# Shaping a minibinder against a RelE/ParE family toxin

A leucine lies exposed on a strand of this target, in a patch of nonpolar side chains bordered by lysines and arginines. The protein is a RelE/ParE family toxin from a type II toxin-antitoxin system of Brevundimonas sp.

Target sequence: MNRAVVYTLAAERDLLAIYRFIARDKPDAALAYVTDIREKLESLAEFPMMGRAVGKARLWPVQPNALAKYRVLQREVEIIRIVYAGQGL

Starting minibinder, 65 residues: DNIYLELTDEQLAIFGDNPAVFKMDGKTYVDAVQFFDEQDDGGDDDDEQTVLFMKLYLQWWESQQ

The two are predicted to dock like this:
Amino acid sequence: MNRAVVYTLAAERDLLAIYRFIARDKPDAALAYVTDIREKLESLAEFPMMGRAVGKARLWPVQPNALAKYRVLQREVEIIRIVYAGQGL
Amino acid sequence: DNIYLELTDEQLAIFGDNPAVFKMDGKTYVDAVQFFDEQDDGGDDDDEQTVLFMKLYLQWWESQQ
Repeated sequence: MNRAVVYTLAAERDLLAIYRFIARDKPDAALAYVTDIREKLESLAEFPMMGRAVGKARLWPVQPNALAKYRVLQREVEIIRIVYAGQGL
Repeated sequence: DNIYLELTDEQLAIFGDNPAVFKMDGKTYVDAVQFFDEQDDGGDDDDEQTVLFMKLYLQWWESQQ
């Protein structure tokens, strides 16, 4: 039985900010990058322990320049934050 | 394994007096486990400390590969 992957409001705002930052110069690349992040995060439904446990949080480098913070609940994996380490952040 | 992320003076100013910050051998660090254990689940996840911490963690993780 797979868990649902859900996003906090902060995580959704993080994804939008990443898209906007990259899209200033490369809108097709921005869409592809964010889409890939979402697809990788959806795999946590089946493999929720992929990220490293660090205290109460789990951290997973979903891209070379992107890190997701999430937690595993009984029926959900909740994506809490997504940080992009590209220029400007 | 302990995860201690070294802070520059500029980065230390962002963490302020966060209790996960400590000094060892003349350098300043943030303890990763303590940082997340002391966050409230309903806390402010948009704060500057969390963003900086996650960037430092990613840098550290990449240096270990």

That leucine, target L67, lay against helix 3 of the starting binder, while helix 2, the following loop and strand 1 met the surrounding surface. Nothing was tested at the bench: all structures and effects on binding were computed. Each variant carried script-chosen replacements in the template, meaning the best binder so far.

## 1. D40K+M54L

Binder D40, in the loop, had no stable target contact, whereas M54 in helix 3 lay against target L67, A68, K69, R81 and V83. The variant was superior by the score and became the template. L54 exchanged target A68 for L59, and binder K55 gained a hydrogen bond to the backbone of target G88. K40 found no stable partner. A better fit of the branched leucine is plausible, but neither replacement was tested alone.

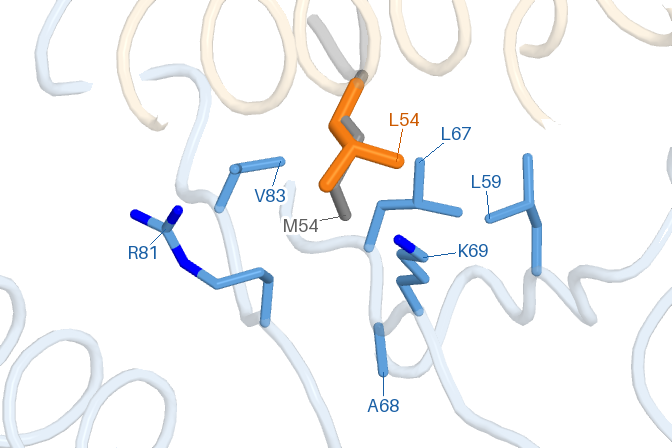
M54L beside target L59, L67, A68, K69, R81 and V83, with the old side chain gray, the new one orange and target residues blue. In every panel, a dashed line is a polar contact in that particular model; a bond that most other predictions lack is treated as absent in the text.

## 2. I3F

In strand 1, binder I3 touched target R52 and V54. Phenylalanine left predicted binding about the same, and the template was kept. F3 retained only R52, and contacts elsewhere were both gained and lost, so the larger ring apparently offered no net benefit.

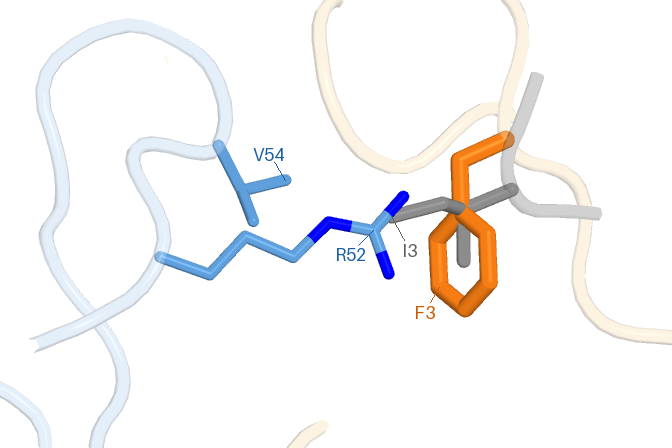
I3F with target R52 and V54.

## 3. L54S

Binder L54 sat among target L59, L67, K69, R81 and V83. Serine was predicted to weaken binding greatly and was discarded. S54 reached only L67 and V83, and the binder shifted on the target. A small polar side chain probably could not cover this nonpolar patch well enough to hold helix 3 in place.

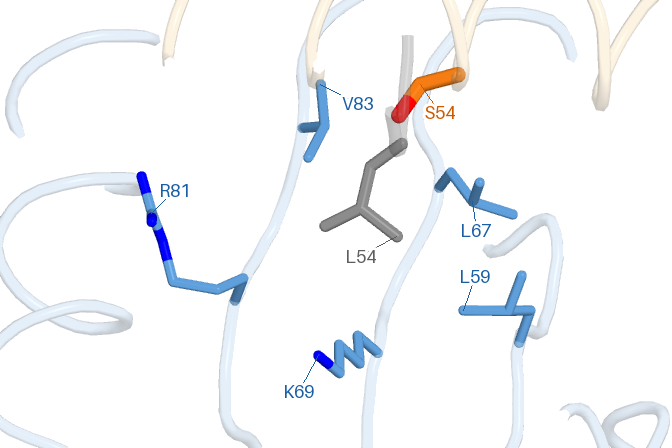
L54S with target L59, L67, K69, R81 and V83.

## 4. F36M+D47T

Binder F36 in helix 2 contacted target V54, A57, L59 and K69, while loop residue D47 formed a salt bridge with target R81. The pair proved inferior by the score and was dropped. The binder adopted a different pose, with M36 against target L59, L67, A68, K69, R81 and V83, largely the patch previously held by binder L54. T47 had no lasting contact. Loss of the ring, the salt bridge or both could have been responsible.

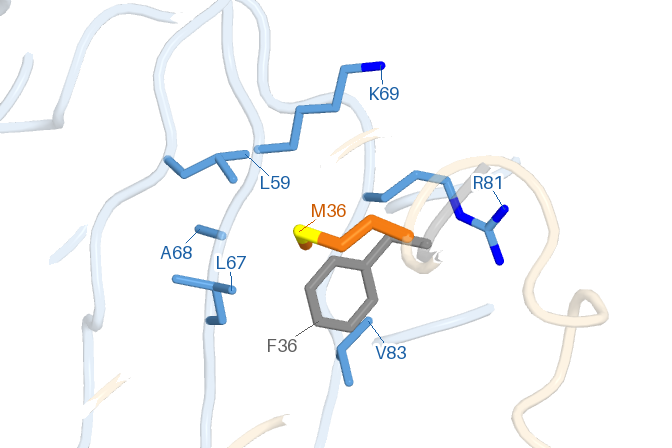
F36M with target L59, L67, A68, K69, R81 and V83, the old binder superimposed on the new pose.

## 5. D37Q

Binder D37 in helix 2 rested against target G55 and K56 and formed hydrogen bonds with K56, including to its backbone. Glutamine was comparable by the score, so the template stood. Q37 only grazed both residues, suggesting that the hydrogen bonds contributed little overall, perhaps because water could replace them.

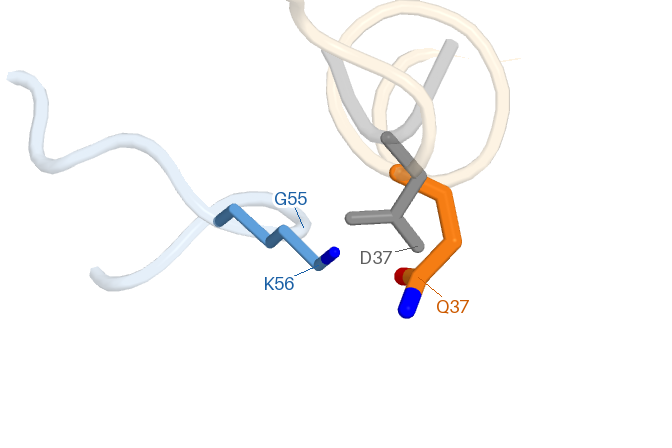
D37Q with target G55 and K56.

## 6. K55T

From helix 3, binder K55 lay along target V83 and L89 and hydrogen-bonded to the backbone of G88. Threonine was predicted to weaken binding and was not retained. T55 kept only the L89 contact, and binder L56 lost its own contact with that residue. Lysine probably suited the position because its long hydrocarbon stem could cover nonpolar surface while its amine reached a backbone carbonyl.

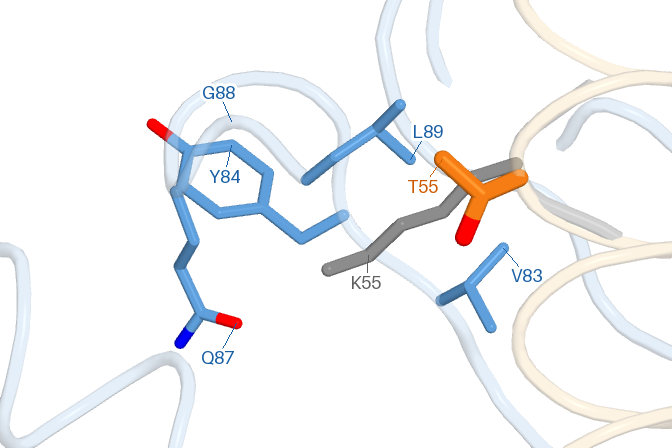
K55T with target V83, Y84, Q87, G88 and L89.

## 7. Y57F

The ring of binder Y57 in helix 3 covered target V54, L59 and L67. Phenylalanine, which lacks only the hydroxyl, was far inferior by the score, and tyrosine stayed. F57 touched the same residues, although binder D37 lost its packing against target K56. These contacts did not explain so large an effect. The hydroxyl may have supported the binder's fold or suited a partly solvated position.

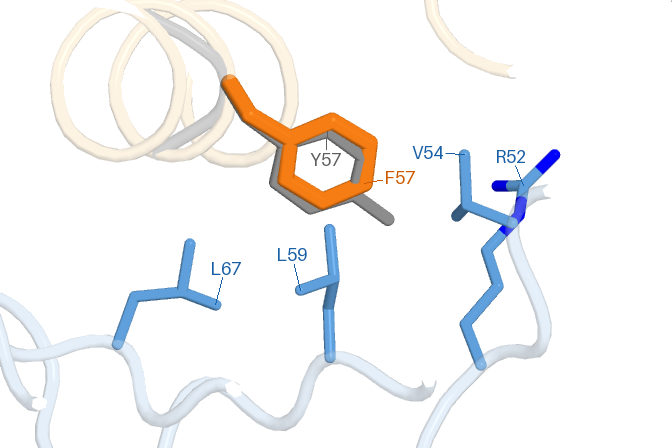
Y57F with target R52, V54, L59 and L67.

## 8. T50E

Binder T50 in helix 3 made only glancing contact with target R81. With glutamate, predicted binding was essentially unchanged, as was the template. E50 lay against target K69 and formed a salt bridge with it, while binder L56 lost target L89. The new ion pair may merely have repaid the cost of drawing its charges out of water.

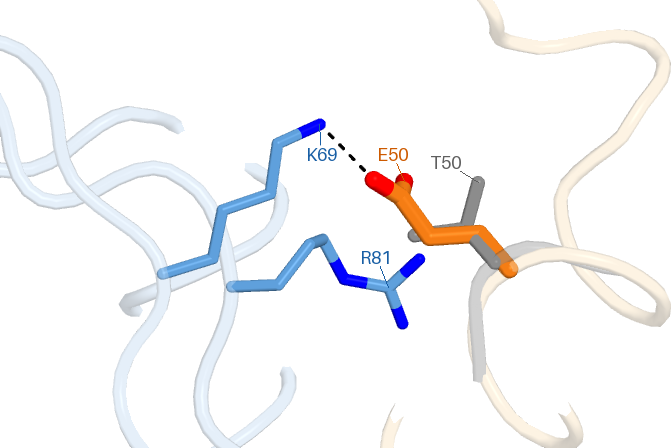
T50E with target K69 and R81.

## 9. E62R

Near the end of helix 3, binder E62 scarcely reached target P64 and N65. Arginine was predicted to strengthen binding, and this variant became the template. R62 formed hydrogen bonds to the backbone of P64 and to N65. Arginine is longer than glutamate and donates hydrogen bonds where glutamate accepts them, which probably suited the oxygen atoms of this target loop.

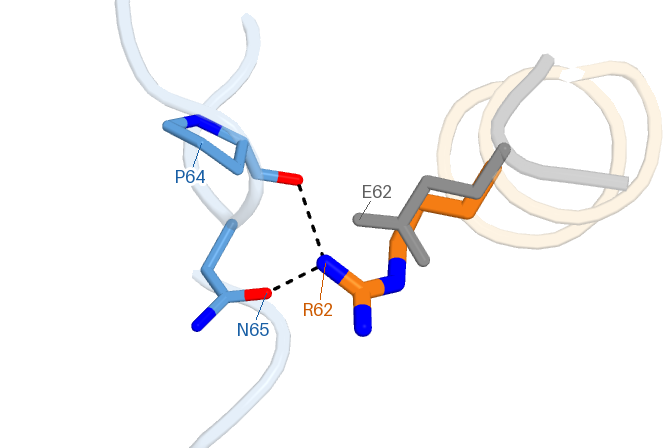
E62R with target P64 and N65.

## 10. D37K

In the new template, binder D37 touched target G55 and remained hydrogen-bonded to K56. Reversing its charge made little difference by the score and was not carried forward. K37 merely brushed K56, but binder F36 gained a backbone-to-backbone hydrogen bond with that residue, amid other gains and losses. As with glutamine, the result suggested that the aspartate was dispensable.

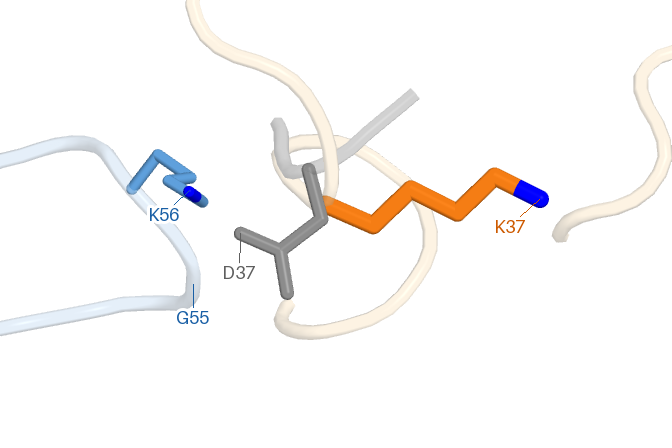
D37K with target K56.

## 11. Q39D

Binder Q39, in the loop after helix 2, hydrogen-bonded to target K69. Aspartate was predicted to bind about equally well, and the template remained. D39 lost that bond and only skimmed target K56, while helix 2 lost contacts with target G55 and K56. This edge of the interface again appeared tolerant.

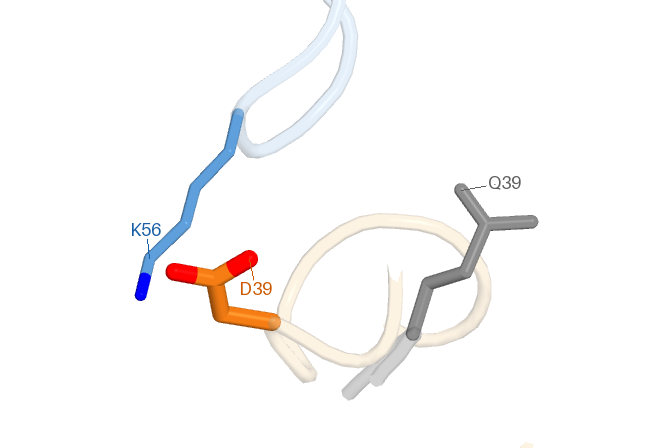
Q39D with target K56, the old binder superimposed on the new pose.

## 12. F53L

Binder F53 belonged to helix 3 but had no persistent contact with the target. The leucine variant was superior by the score and took over as the template. L53 had no such contact either; elsewhere, binder I3 gained target V54 and binder V33 lost target G55. The contacts offered no clear explanation, though altered packing within the binder could have adjusted how its surface met the target.

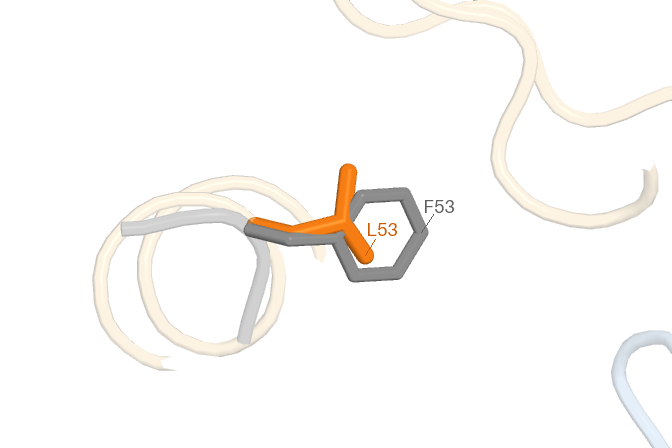
F53L, with no target residue near enough to be drawn.

## 13. L58P

Binder L58 in helix 3 nestled against target N65, A66 and L67. Proline was predicted to weaken binding sharply and was rejected. P58 kept only L67, and binder K55, Y57 and W61 lost contacts with target G88, V54 and P61, respectively. Proline cannot donate a helical backbone hydrogen bond, so it probably distorted the helix as well as covering less surface.

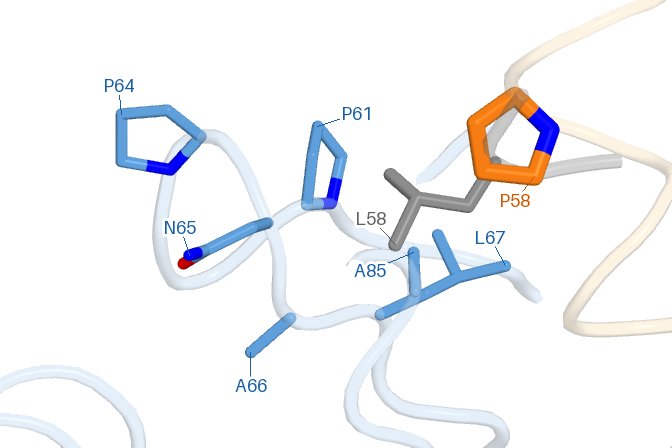
L58P with target P61, P64, N65, A66, L67 and A85.

## 14. F36R+Y57F

Binder F36 and Y57 both touched target V54 and L59, with F36 also meeting A57 and K69, and Y57 meeting L67. By the score, the double replacement was far inferior, leaving the template in place. R36 lost A57 and L59 and brought its positive charge close to target K69, while F57 kept the tyrosine's contacts. Repulsion was a plausible cost, but Y57F alone had caused a large decline in an earlier template, so the arginine's share could not be established.

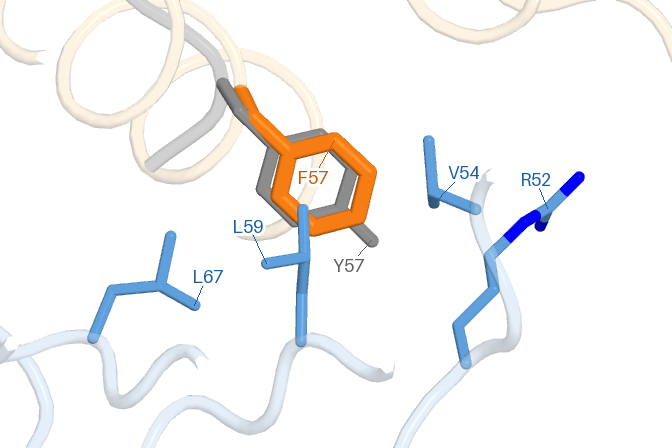
Y57F in the double variant, with target R52, V54, L59 and L67.

## 15. L58M

Methionine next replaced binder L58, which still contacted target N65, A66 and L67. The variant was inferior by the score and was set aside. M58 kept those partners and added target V83, Y84 and A85, but binder R62 lost its hydrogen bond to N65. That loss, or the cost of ordering a flexible side chain, may have outweighed the wider reach.

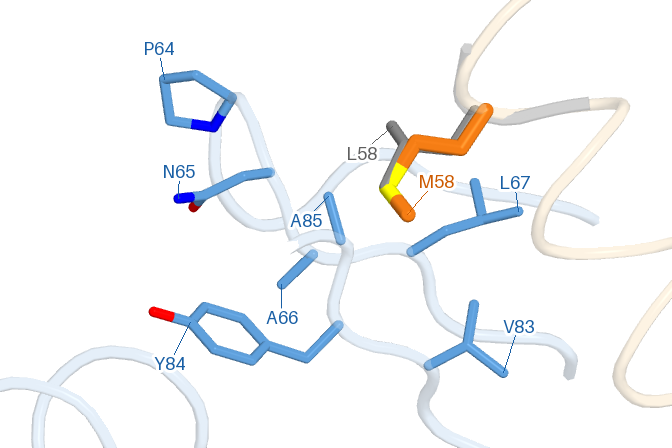
L58M with target P64, N65, A66, L67, V83, Y84 and A85.

## 16. L54Q

In this template, binder L54 contacted target L59, L67, K69 and V83. Glutamine was predicted to weaken binding substantially, so leucine was retained. Q54 lost L59 while keeping the others, and binder K55 lost its hydrogen bond to target G88. Together with serine, this suggested that size alone was insufficient and that the patch disfavored a buried polar group.

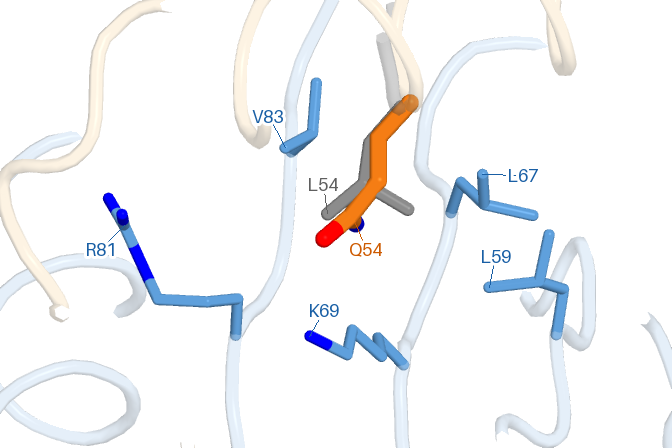
L54Q with target L59, L67, K69, R81 and V83.

## 17. I3R+W61F

Binder I3 touched target R52 and V54, and W61 in helix 3 leaned on target P61. The combination was far inferior by the score and was not adopted. R3 had no stable target contact, whereas F61 still met the proline. Arginine may have been repelled by target R52, and the smaller ring may have covered the proline less well, but the effects were not separated.

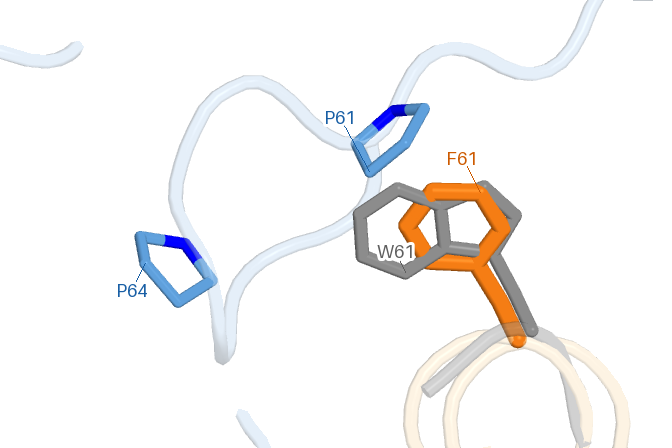
W61F with target P61 and P64.

## 18. Y57K

Lysine replaced binder Y57, whose ring spanned target V54, L59 and L67. A large weakening of binding was predicted, and the template was unchanged. K57 reached only L67, and a new salt bridge between binder D1 and target R52 did not compensate. A flexible, charged chain was probably a poor cover for this surface. Since phenylalanine had also fared badly, both the ring and its hydroxyl seemed to matter.

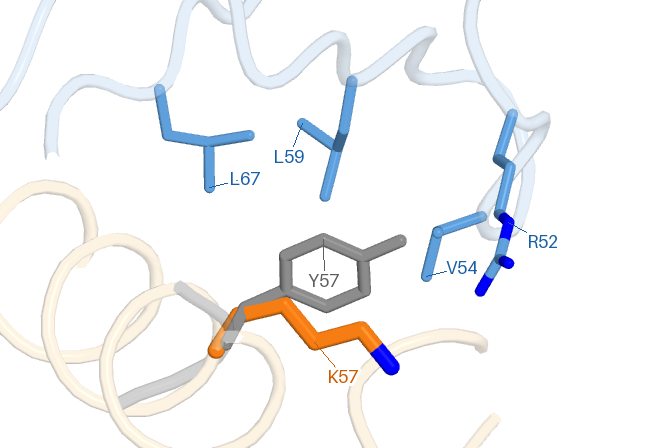
Y57K with target R52, V54, L59 and L67.

## The final design

The best design was variant 12, which carried D40K+F53L+M54L+E62R. It was far superior to the starting binder by the score, and its interface was predicted with confidence.

Final sequence: DNIYLELTDEQLAIFGDNPAVFKMDGKTYVDAVQFFDEQKDGGDDDDEQTVLLLKLYLQWWRSQQ

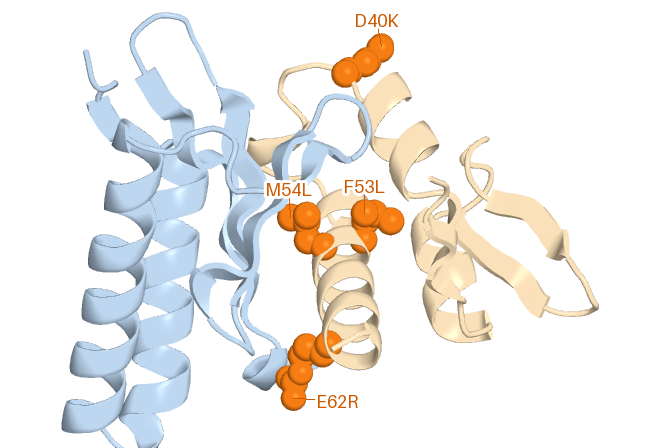
The final complex, with the target pale blue, the binder pale orange and side chains that differ from the start shown as orange spheres.

## What this target wants from a binder

The predictions favored a helix laid across the nonpolar patch formed by target V54, L59, L67 and V83, with binder positions 54, 57 and 58 carrying the center of the interface. Position 54 called for a nonpolar side chain, with leucine far ahead of serine or glutamine. Position 57 favored tyrosine over both phenylalanine and lysine. At position 58, leucine was preferred to the farther-reaching methionine and strongly preferred to proline.

Around this center, the predictions favored long hydrogen-bond donors: binder K55 toward the backbone of target G88, and binder R62 toward the target loop at P64 and N65. Leucine was preferred to phenylalanine at binder position 53, despite having no stable target contact. Binder F36 and W61 and a nonpolar residue at position 3 appeared worth keeping, although the evidence against replacing them came from paired replacements. Binder positions 37, 39 and 50 tolerated the changes tried, and even a new salt bridge there brought no predicted gain.

The changes to avoid, by these predictions, were polar or charged replacements over the central patch, proline within the binding helix, removal of the hydroxyl from binder Y57 and shortening of binder K55. Positive charges placed beside target R52 or K69 were also suspect, though never tested alone.